# Mutating a minibinder against the C2 domain of phospholipase C delta-1

The target was the C2 domain of rat 1-phosphatidylinositol 4,5-bisphosphate phosphodiesterase delta-1.

Target sequence: RDPNTTFNSRALTQGPWWRPERLRVRIISGQQLPKVNKNKNSIVDPKVIVEIHGVGRDTGSRQTAVITNNGFNPRWDMEFEFEVTVPDLALVRFMVEDYDSSSKNDFIGQSTIPWNSLKQGYRHVHLLS

Starting binder: MSLRVRIEADGRPSEVDDRDFESDDWAAHWNALFAHAYARAEAYGVSDAEFREAIRNVRKMAREDARYRAQ

A model of the two together, with the target as the first chain:
Amino acid sequence: RDPNTTFNSRALTQGPWWRPERLRVRIISGQQLPKVNKNKNSIVDPKVIVEIHGVGRDTGSRQTAVITNNGFNPRWDMEFEFEVTVPDLALVRFMVEDYDSSSKNDFIGQSTIPWNSLKQGYRHVHLLS
Amino acid sequence: MSLRVRIEADGRPSEVDDRDFESDDWAAHWNALFAHAYARAEAYGVSDAEFREAIRNVRKMAREDARYRAQ
């Protein structure tokens, strides 16, 4: 650290929490994803977007492939890895969209979880719309 | 509607169940944010501007999440 910069007391609080934290998340399947556009006759074509929101260097997203014509029990079974430097400011957002090749994708549902509230293991993520 | 996921997260507790994530985790996150976030941001060289932008975004997303829960 450059000692010639303006000093502030934050420099005295470095500790083990400054190490990057890693998340590996496997998006396994969805359950009972409803139609969201009542003007369509098609069953949803869902995909999942996993977003990390945080300081600029931590912010990013990954997405699954699209599962065609299945809102009841789509299965992606795709795994993503993320790394964050400031987990205290990081949020993990799970969002599901209905893919449409001819127009904008439709929002189905989402859930946002603070990084520090993550728990390991198999989880159900309740989606709200 | 829901997703089934598997999570491996460094330093996070491990529980064997399939519960949804708790909605009151936002309160715990805000408390930790005020207590420790500033020190971590400085340790990684995050500027005051970047820090404030991240705080604004967290607040925006918390408000958005609250709207979904009120429906």

All structures and outcomes described here were computed predictions, unverified by measurement.

## 1. R6D and R40Y

Binder R6 paired with the backbone of target R26 and touched Y122; binder R40 contacted target W17 and P87 and formed a salt bridge with E21. The two mutations sharply lowered predicted affinity, so the starting binder remained the parent sequence. D6 kept its predecessor's contacts, whereas Y40 retained only target W17, suggesting that the lost salt bridge contributed.

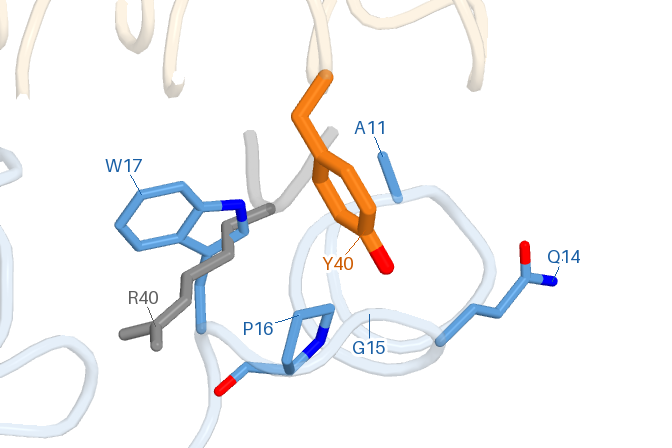
R40Y near target P16 and W17, with the old binder overlaid on the new pose, the old side chain gray, the new orange and target residues blue. Dashes in these pictures mark polar contacts in a single prediction; the description keeps to bonds found in a majority of the models.

## 2. N57E and V58N

In the second helix, binder N57 grazed target H53, and V58 rested against target L89 and L91. The mutated sequence was predicted to bind much more loosely. The pose shifted, E57 found no stable partner, and N58 lost target L89. A polar amide probably suited the leucine patch poorly.

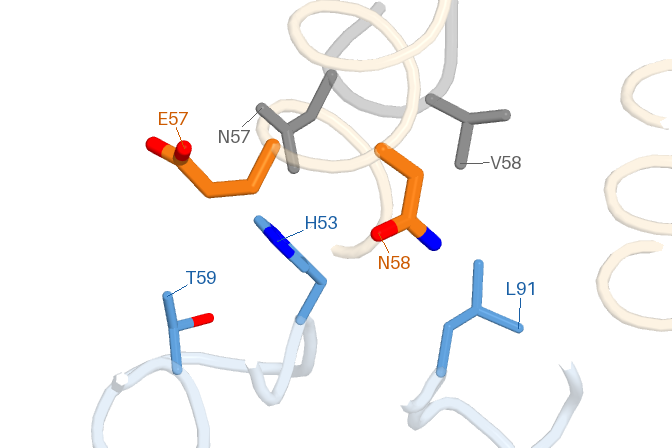
N57E and V58N, overlaid near target H53, T59 and L91.

## 3. D10E, R40Y, Y44N and R69T

Binder D10 and R40 formed salt bridges with target R22 and E21, Y44 lay along target W18 to P20, and R69 skimmed target T112 and L128. Carrying these mutations, the binder was impaired in modelled binding. Both bridges vanished, E10 approached target E21, and N44 and T69 lacked lasting contacts. Poorer charge pairing was a plausible cause.

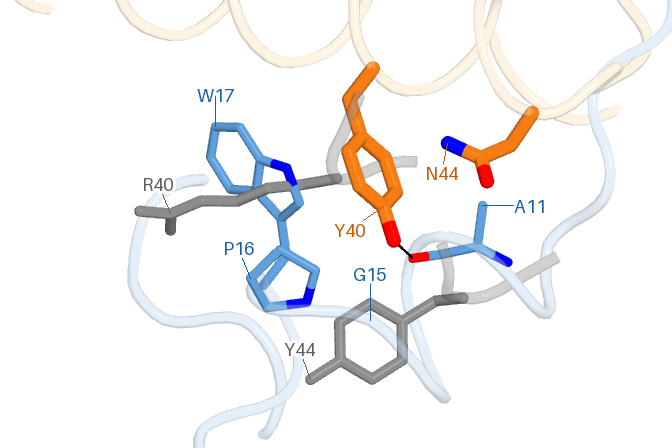
R40Y and Y44N, overlaid near target A11, P16 and W17.

## 4. A9D and R12K

Both binder loop residues hydrogen-bonded to target Q120 through their backbones, and R12 also reached target N116 and L118. The variant's predicted affinity decreased. K12 met target W115 and L118, while D9 touched target L23 but lay near E21, where repulsion may have outweighed the added packing.

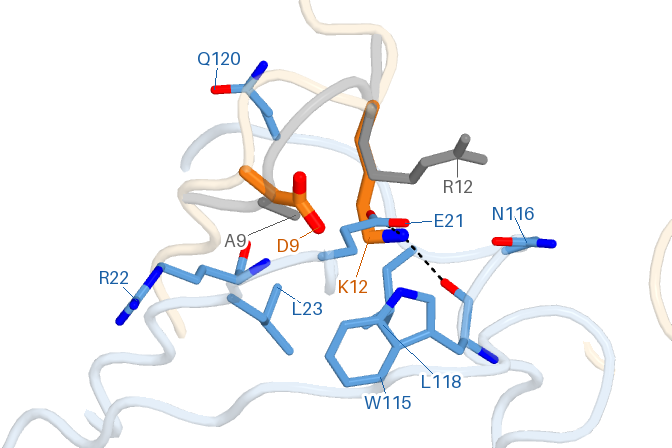
A9D and R12K among target E21, L23, W115 and L118.

## 5. R6Y, D25S, Y38D and R40Y

Binder R6 touched target Y122, D25 brushed target S117, Y38 had no persistent partner, and R40 paired with target E21. With these mutations installed, the binder was predicted to be inferior. Y6 added target G121 and S25 hydrogen-bonded to target S117, but Y40 again forfeited the salt bridge, a possible liability shared with steps 1 and 3.

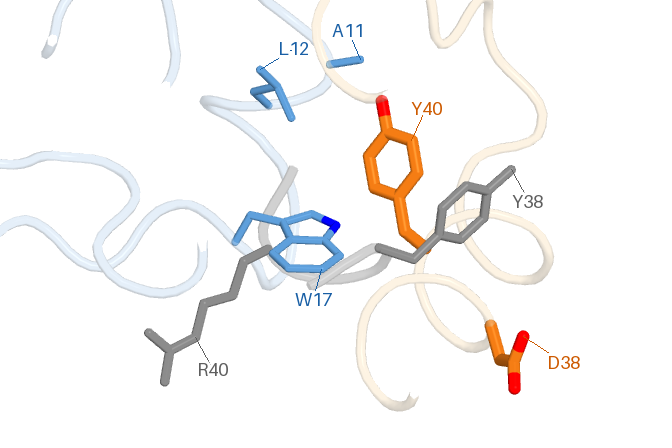
R40Y and Y38D, overlaid near target A11, L12 and W17.

## 6. E8W and Y44Q

Binder E8 formed a salt bridge with target R24, and Y44 covered target W18 to P20 and T85. Once both mutations were made, the modelled interaction was about as strong as before, and the parent sequence was kept. W8 spread across target R24, R26 and E79, perhaps offsetting the lost bridge and the smaller footprint of Q44.

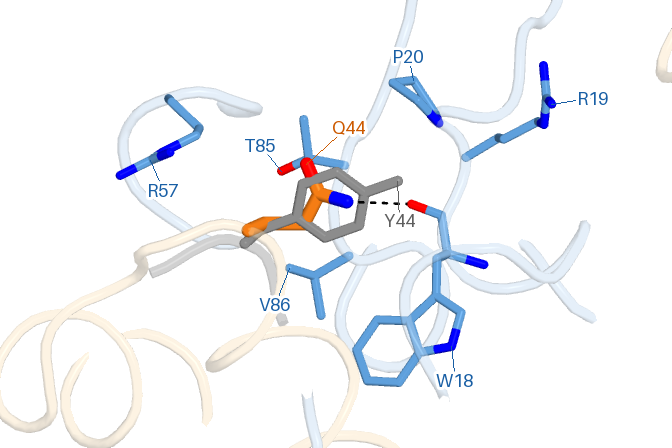
Y44Q beside target W18, R57 and T85.

## 7. A9N and E50A

The backbone of binder A9 bonded to target Q120, while E50 only skirted target G56 and R57. Predicted affinity was raised, and both mutations entered the parent sequence. In a shifted pose, N9 reached target L23, binder I7 gained target V25 and K119, and A50 remained marginal. Closer packing at the strand's end may have helped, although neither mutation was tested alone.

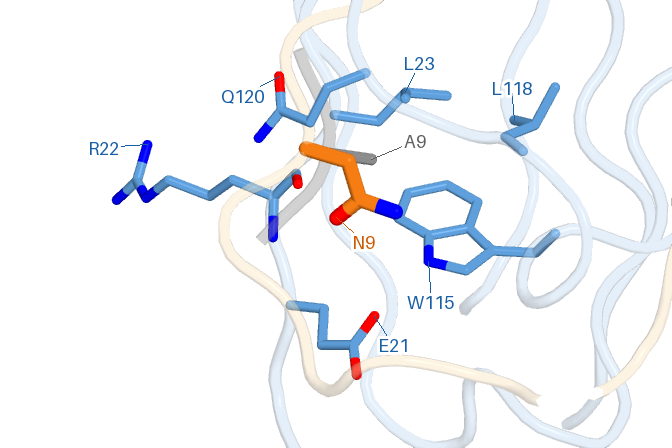
A9N beside target E21, L23 and Q120.

## 8. N9H and F21V

Binder N9 contacted target L23 and Q120, and F21 now leaned on target P114. The sequence containing both mutations was expected to bind far more loosely. The binder moved: H9 added target W115, and V21 settled by target I113, R123 and H124. Losing an aromatic ring against proline may have been costly.

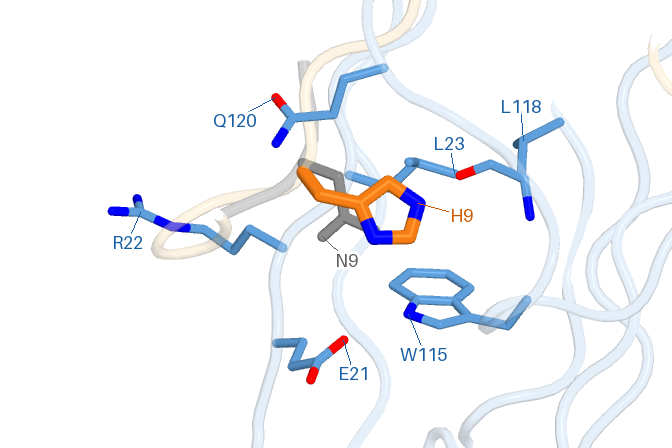
N9H among target L23, W115 and Q120.

## 9. V5I, R6E, L33F and Y68F

Binder V5 and R6 paired with the backbones of target R123 and R26; L33 touched target T112 and P114, and Y68 target M95 and F107. Carrying all four mutations, the binder was severely impaired in predicted binding. The pose changed, with I5 reaching target F94, E6 bridging to target R26, F33 meeting target L89 and L91, and F68 gaining target L128. These seemingly favorable contacts did not explain the result.

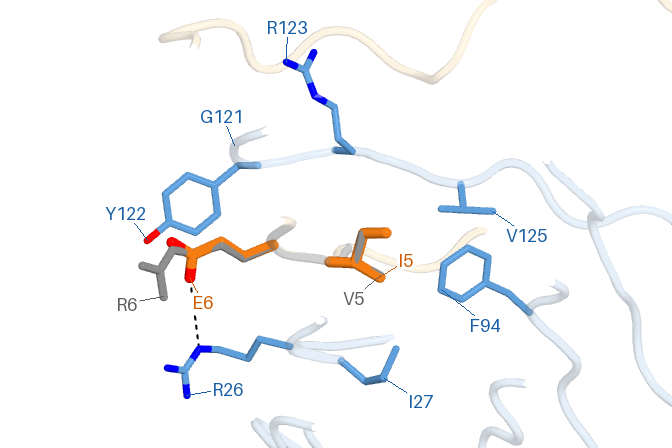
V5I and R6E near target R26, I27, F94 and Y122.

## 10. N9Y and R12K

Binder N9 lay against target L23, while R12 paired with target D88 but also sat by the like-charged target R19. Computed affinity was roughly maintained, and neither mutation was adopted. Y9 hydrogen-bonded to the backbones of target N116 and L118, possibly balancing the salt bridge that K12 gave up.

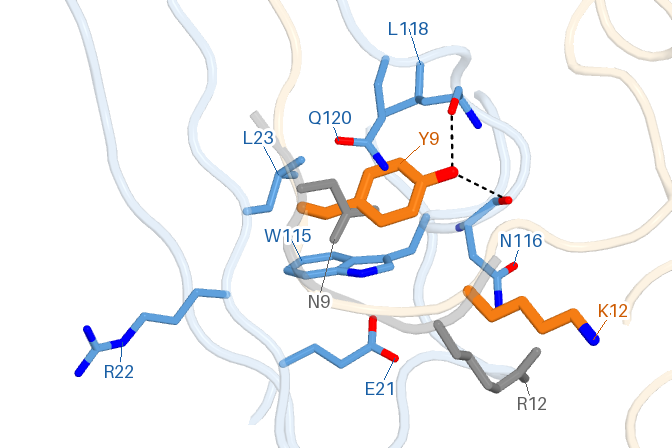
N9Y and R12K around target L23, N116 and L118.

## 11. L3F and N9E

Binder L3 occupied a hydrophobic pocket of target V48, W76, F94, V96 and L127; N9 bonded to target Q120. With both mutations installed, predicted binding was inferior. F3 stayed in the pocket but lost target W76. E9 lost its hydrogen bond and neared target E21, suggesting the same repulsion as in step 4.

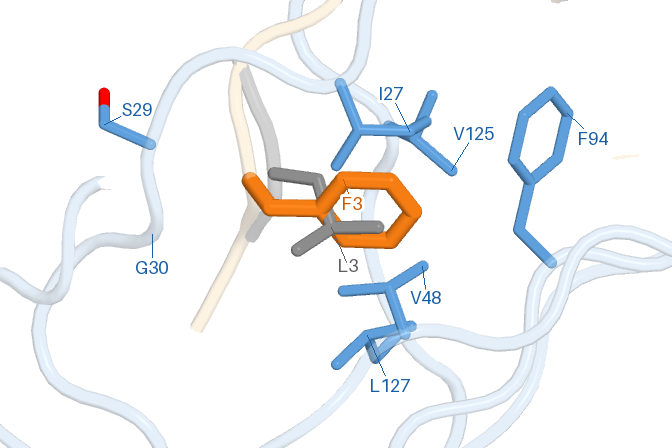
L3F among target I27, V48, F94 and L127.

## 12. R6Q and Y44W

Binder R6 contacted target R26 and Y122, and Y44 now touched target P16 and D88. Once these mutations were made, the modelled interaction was greatly undermined. Q6 kept the same partners, while W44 lay along target A11 and Q14 to W17. The larger ring might have driven the accompanying change of pose, but the cause remained uncertain.

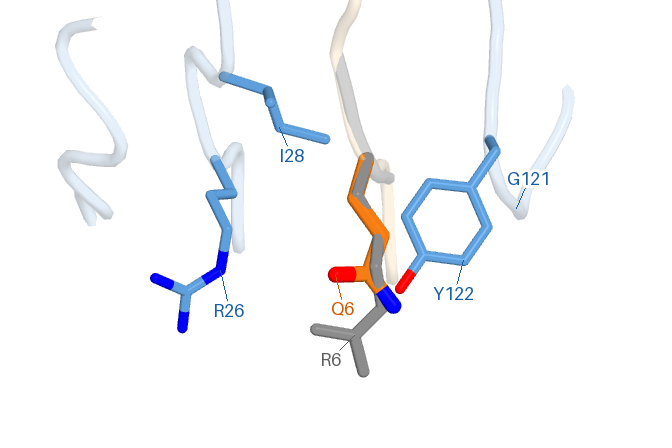
R6Q near target R26 and Y122.

## 13. D18A and E22N

In the binder's long loop, D18 touched target S117 and formed a salt bridge with R123, while E22 scarcely reached target H124. Predicted affinity rose, and both mutations were carried forward. A18 met target I113, and N22 lay loosely by target H126 and L128. Nonpolar contact may have repaid the lost bridge, since exposed ion pairs often contribute little.

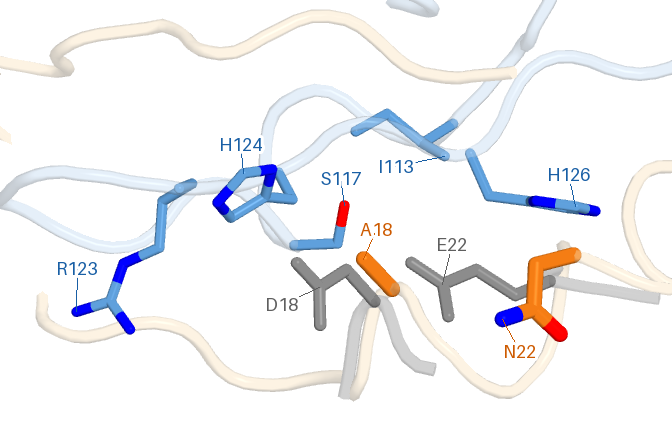
D18A and E22N near target I113, R123 and H126.

## 14. L3Y and M61H

Binder L3 filled the pocket around target F94, and M61 lay against target H53, L91 and R93. The mutated sequence was predicted to bind much less tightly. In an altered pose, H61 bonded to target E51, while Y3 left the pocket for binder M1's former site at target L33 and P34. The strand apparently slipped, perhaps because a hydroxyl was costly to bury.

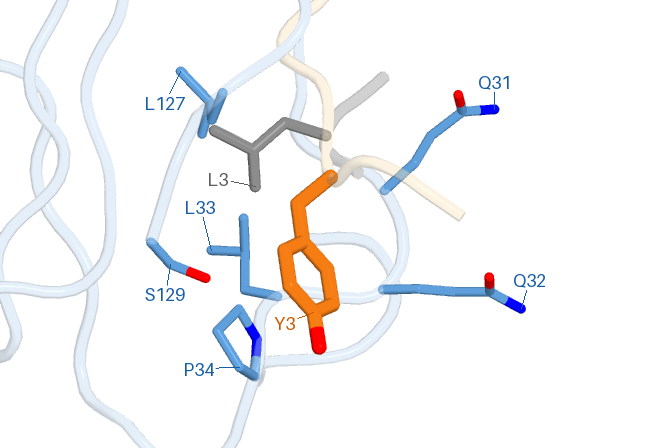
L3Y, overlaid near target L33, P34 and L127.

## 15. N9V and R12Q

Binder N9 made a backbone hydrogen bond to target Q120, and R12 sat near target R19. Carrying these mutations, the binder was greatly impaired in computed binding. V9 kept the bond and touched target E21, which Q12 only grazed. Binder I7 lost target V25 and K119, so the strand's end may have loosened.

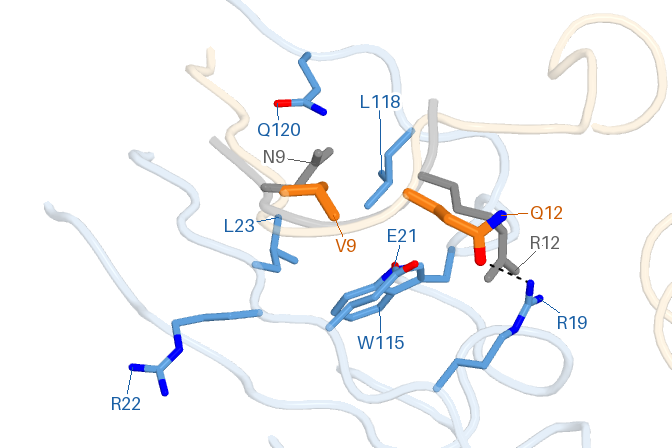
N9V and R12Q near target R19, E21 and Q120.

## 16. S2T and F21I

Binder S2 hydrogen-bonded to target Q31, and F21 rested on target P114. The variant's predicted affinity decreased steeply. T2 preserved the bonds and added target H126, but I21 made only glancing contact with target S117. As in step 8, losing the ring against proline was a likely factor.

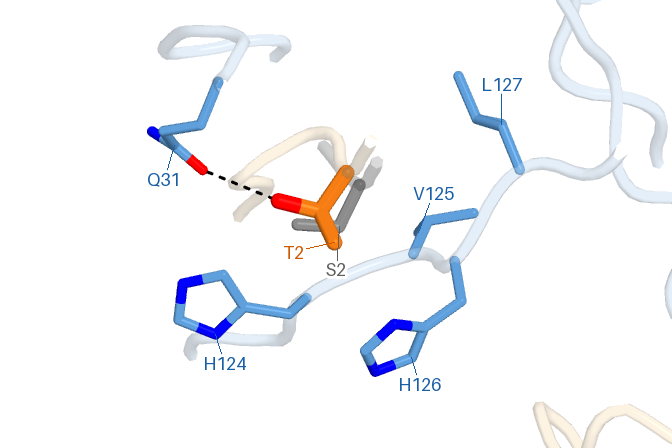
S2T beside target Q31 and H126.

## 17. M1N, L3M, E8D and A37F

Binder M1 touched target L33, P34, I108 and L127, and L3 held the pocket; E8 paired with target R24 near E79, and A37 hardly reached target L89. With these mutations installed, the binder was predicted to be superior and became the parent sequence.

N1 added backbone pairing with target Q31, and M3 kept the pocket. D8 retained the salt bridge, avoided target E79 and bonded to target Q120, while F37 covered target L89 and L91. Reduced repulsion and fuller hydrophobic coverage could both have contributed.

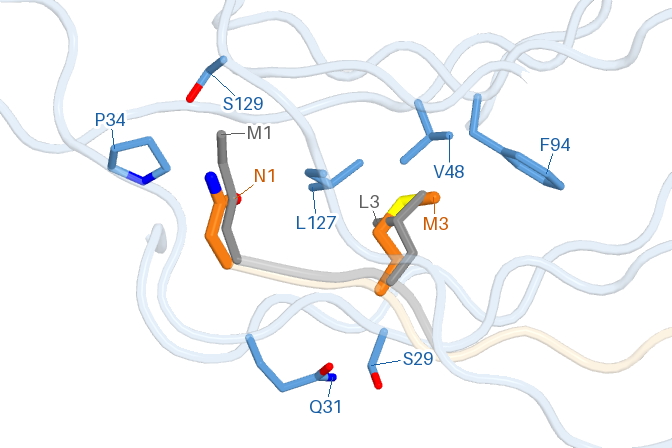
M1N and L3M near target Q31, P34, F94 and L127.

## 18. S2T, D24S, F37N and A54R

Binder S2 and D24 hydrogen-bonded to target Q31 and H126, respectively, while F37 and A54 shared target L89. Once these mutations were made, the predicted interaction was badly undermined. T2 again touched target H126, but S24 lost its bond. N37 and R54 bonded to the target backbone and gave up their leucine packing, probably a poor exchange on a nonpolar surface.

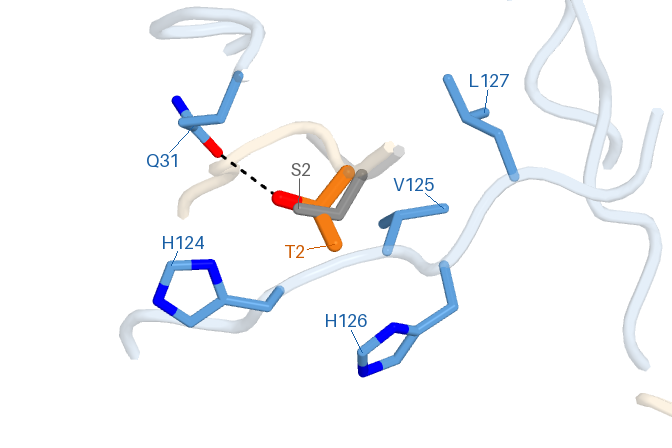
S2T near target Q31, H124 and H126.

## What the target wants from a binder

The best design came from step 17 and was predicted to bind far better than the start. It carried M1N, L3M, E8D, A9N, D18A, E22N, A37F and E50A.

Final sequence: NSMRVRIDNDGRPSEVDARDFNSDDWAAHWNALFAHFYARAEAYGVSDAAFREAIRNVRKMAREDARYRAQ

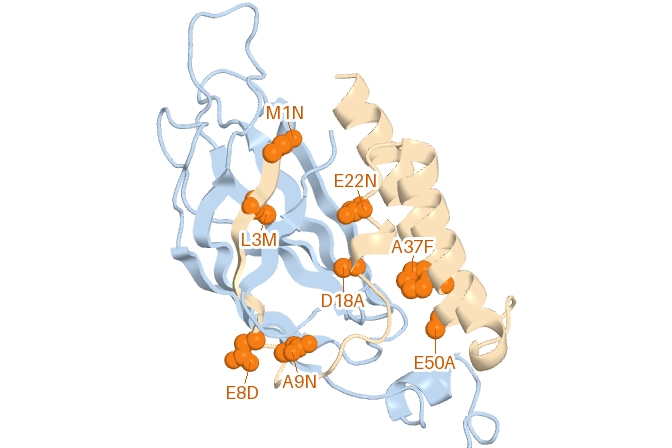
The final complex, with the target pale blue, the binder pale orange and side chains differing from the start as orange spheres.

Because mutations always came in groups, individual preferences remained inferences. The predictions favored a binder strand, residues 1 to 8, paired with target backbone on both sides. It carried leucine or methionine at position 3 for the pocket around target F94, aliphatic residues at 5 and 7, and arginine at 6. An acid at 8 complemented target R24, although tryptophan appeared tolerable.

Elsewhere on the binder, the predictions favored asparagine at 9, with tyrosine a possible alternative, alanine at 18 against target I113, and phenylalanine at 21 against target P114. Nonpolar residues at 37, 54 and 58 suited the helical face near target L89 and L91, and arginine at 40 found an acidic target partner.

They disfavored designs with an aromatic residue at binder position 3, an acid at 9 beside target E21, a branched aliphatic residue at 21, tyrosine at 40, or polar side chains facing the target's leucine patch.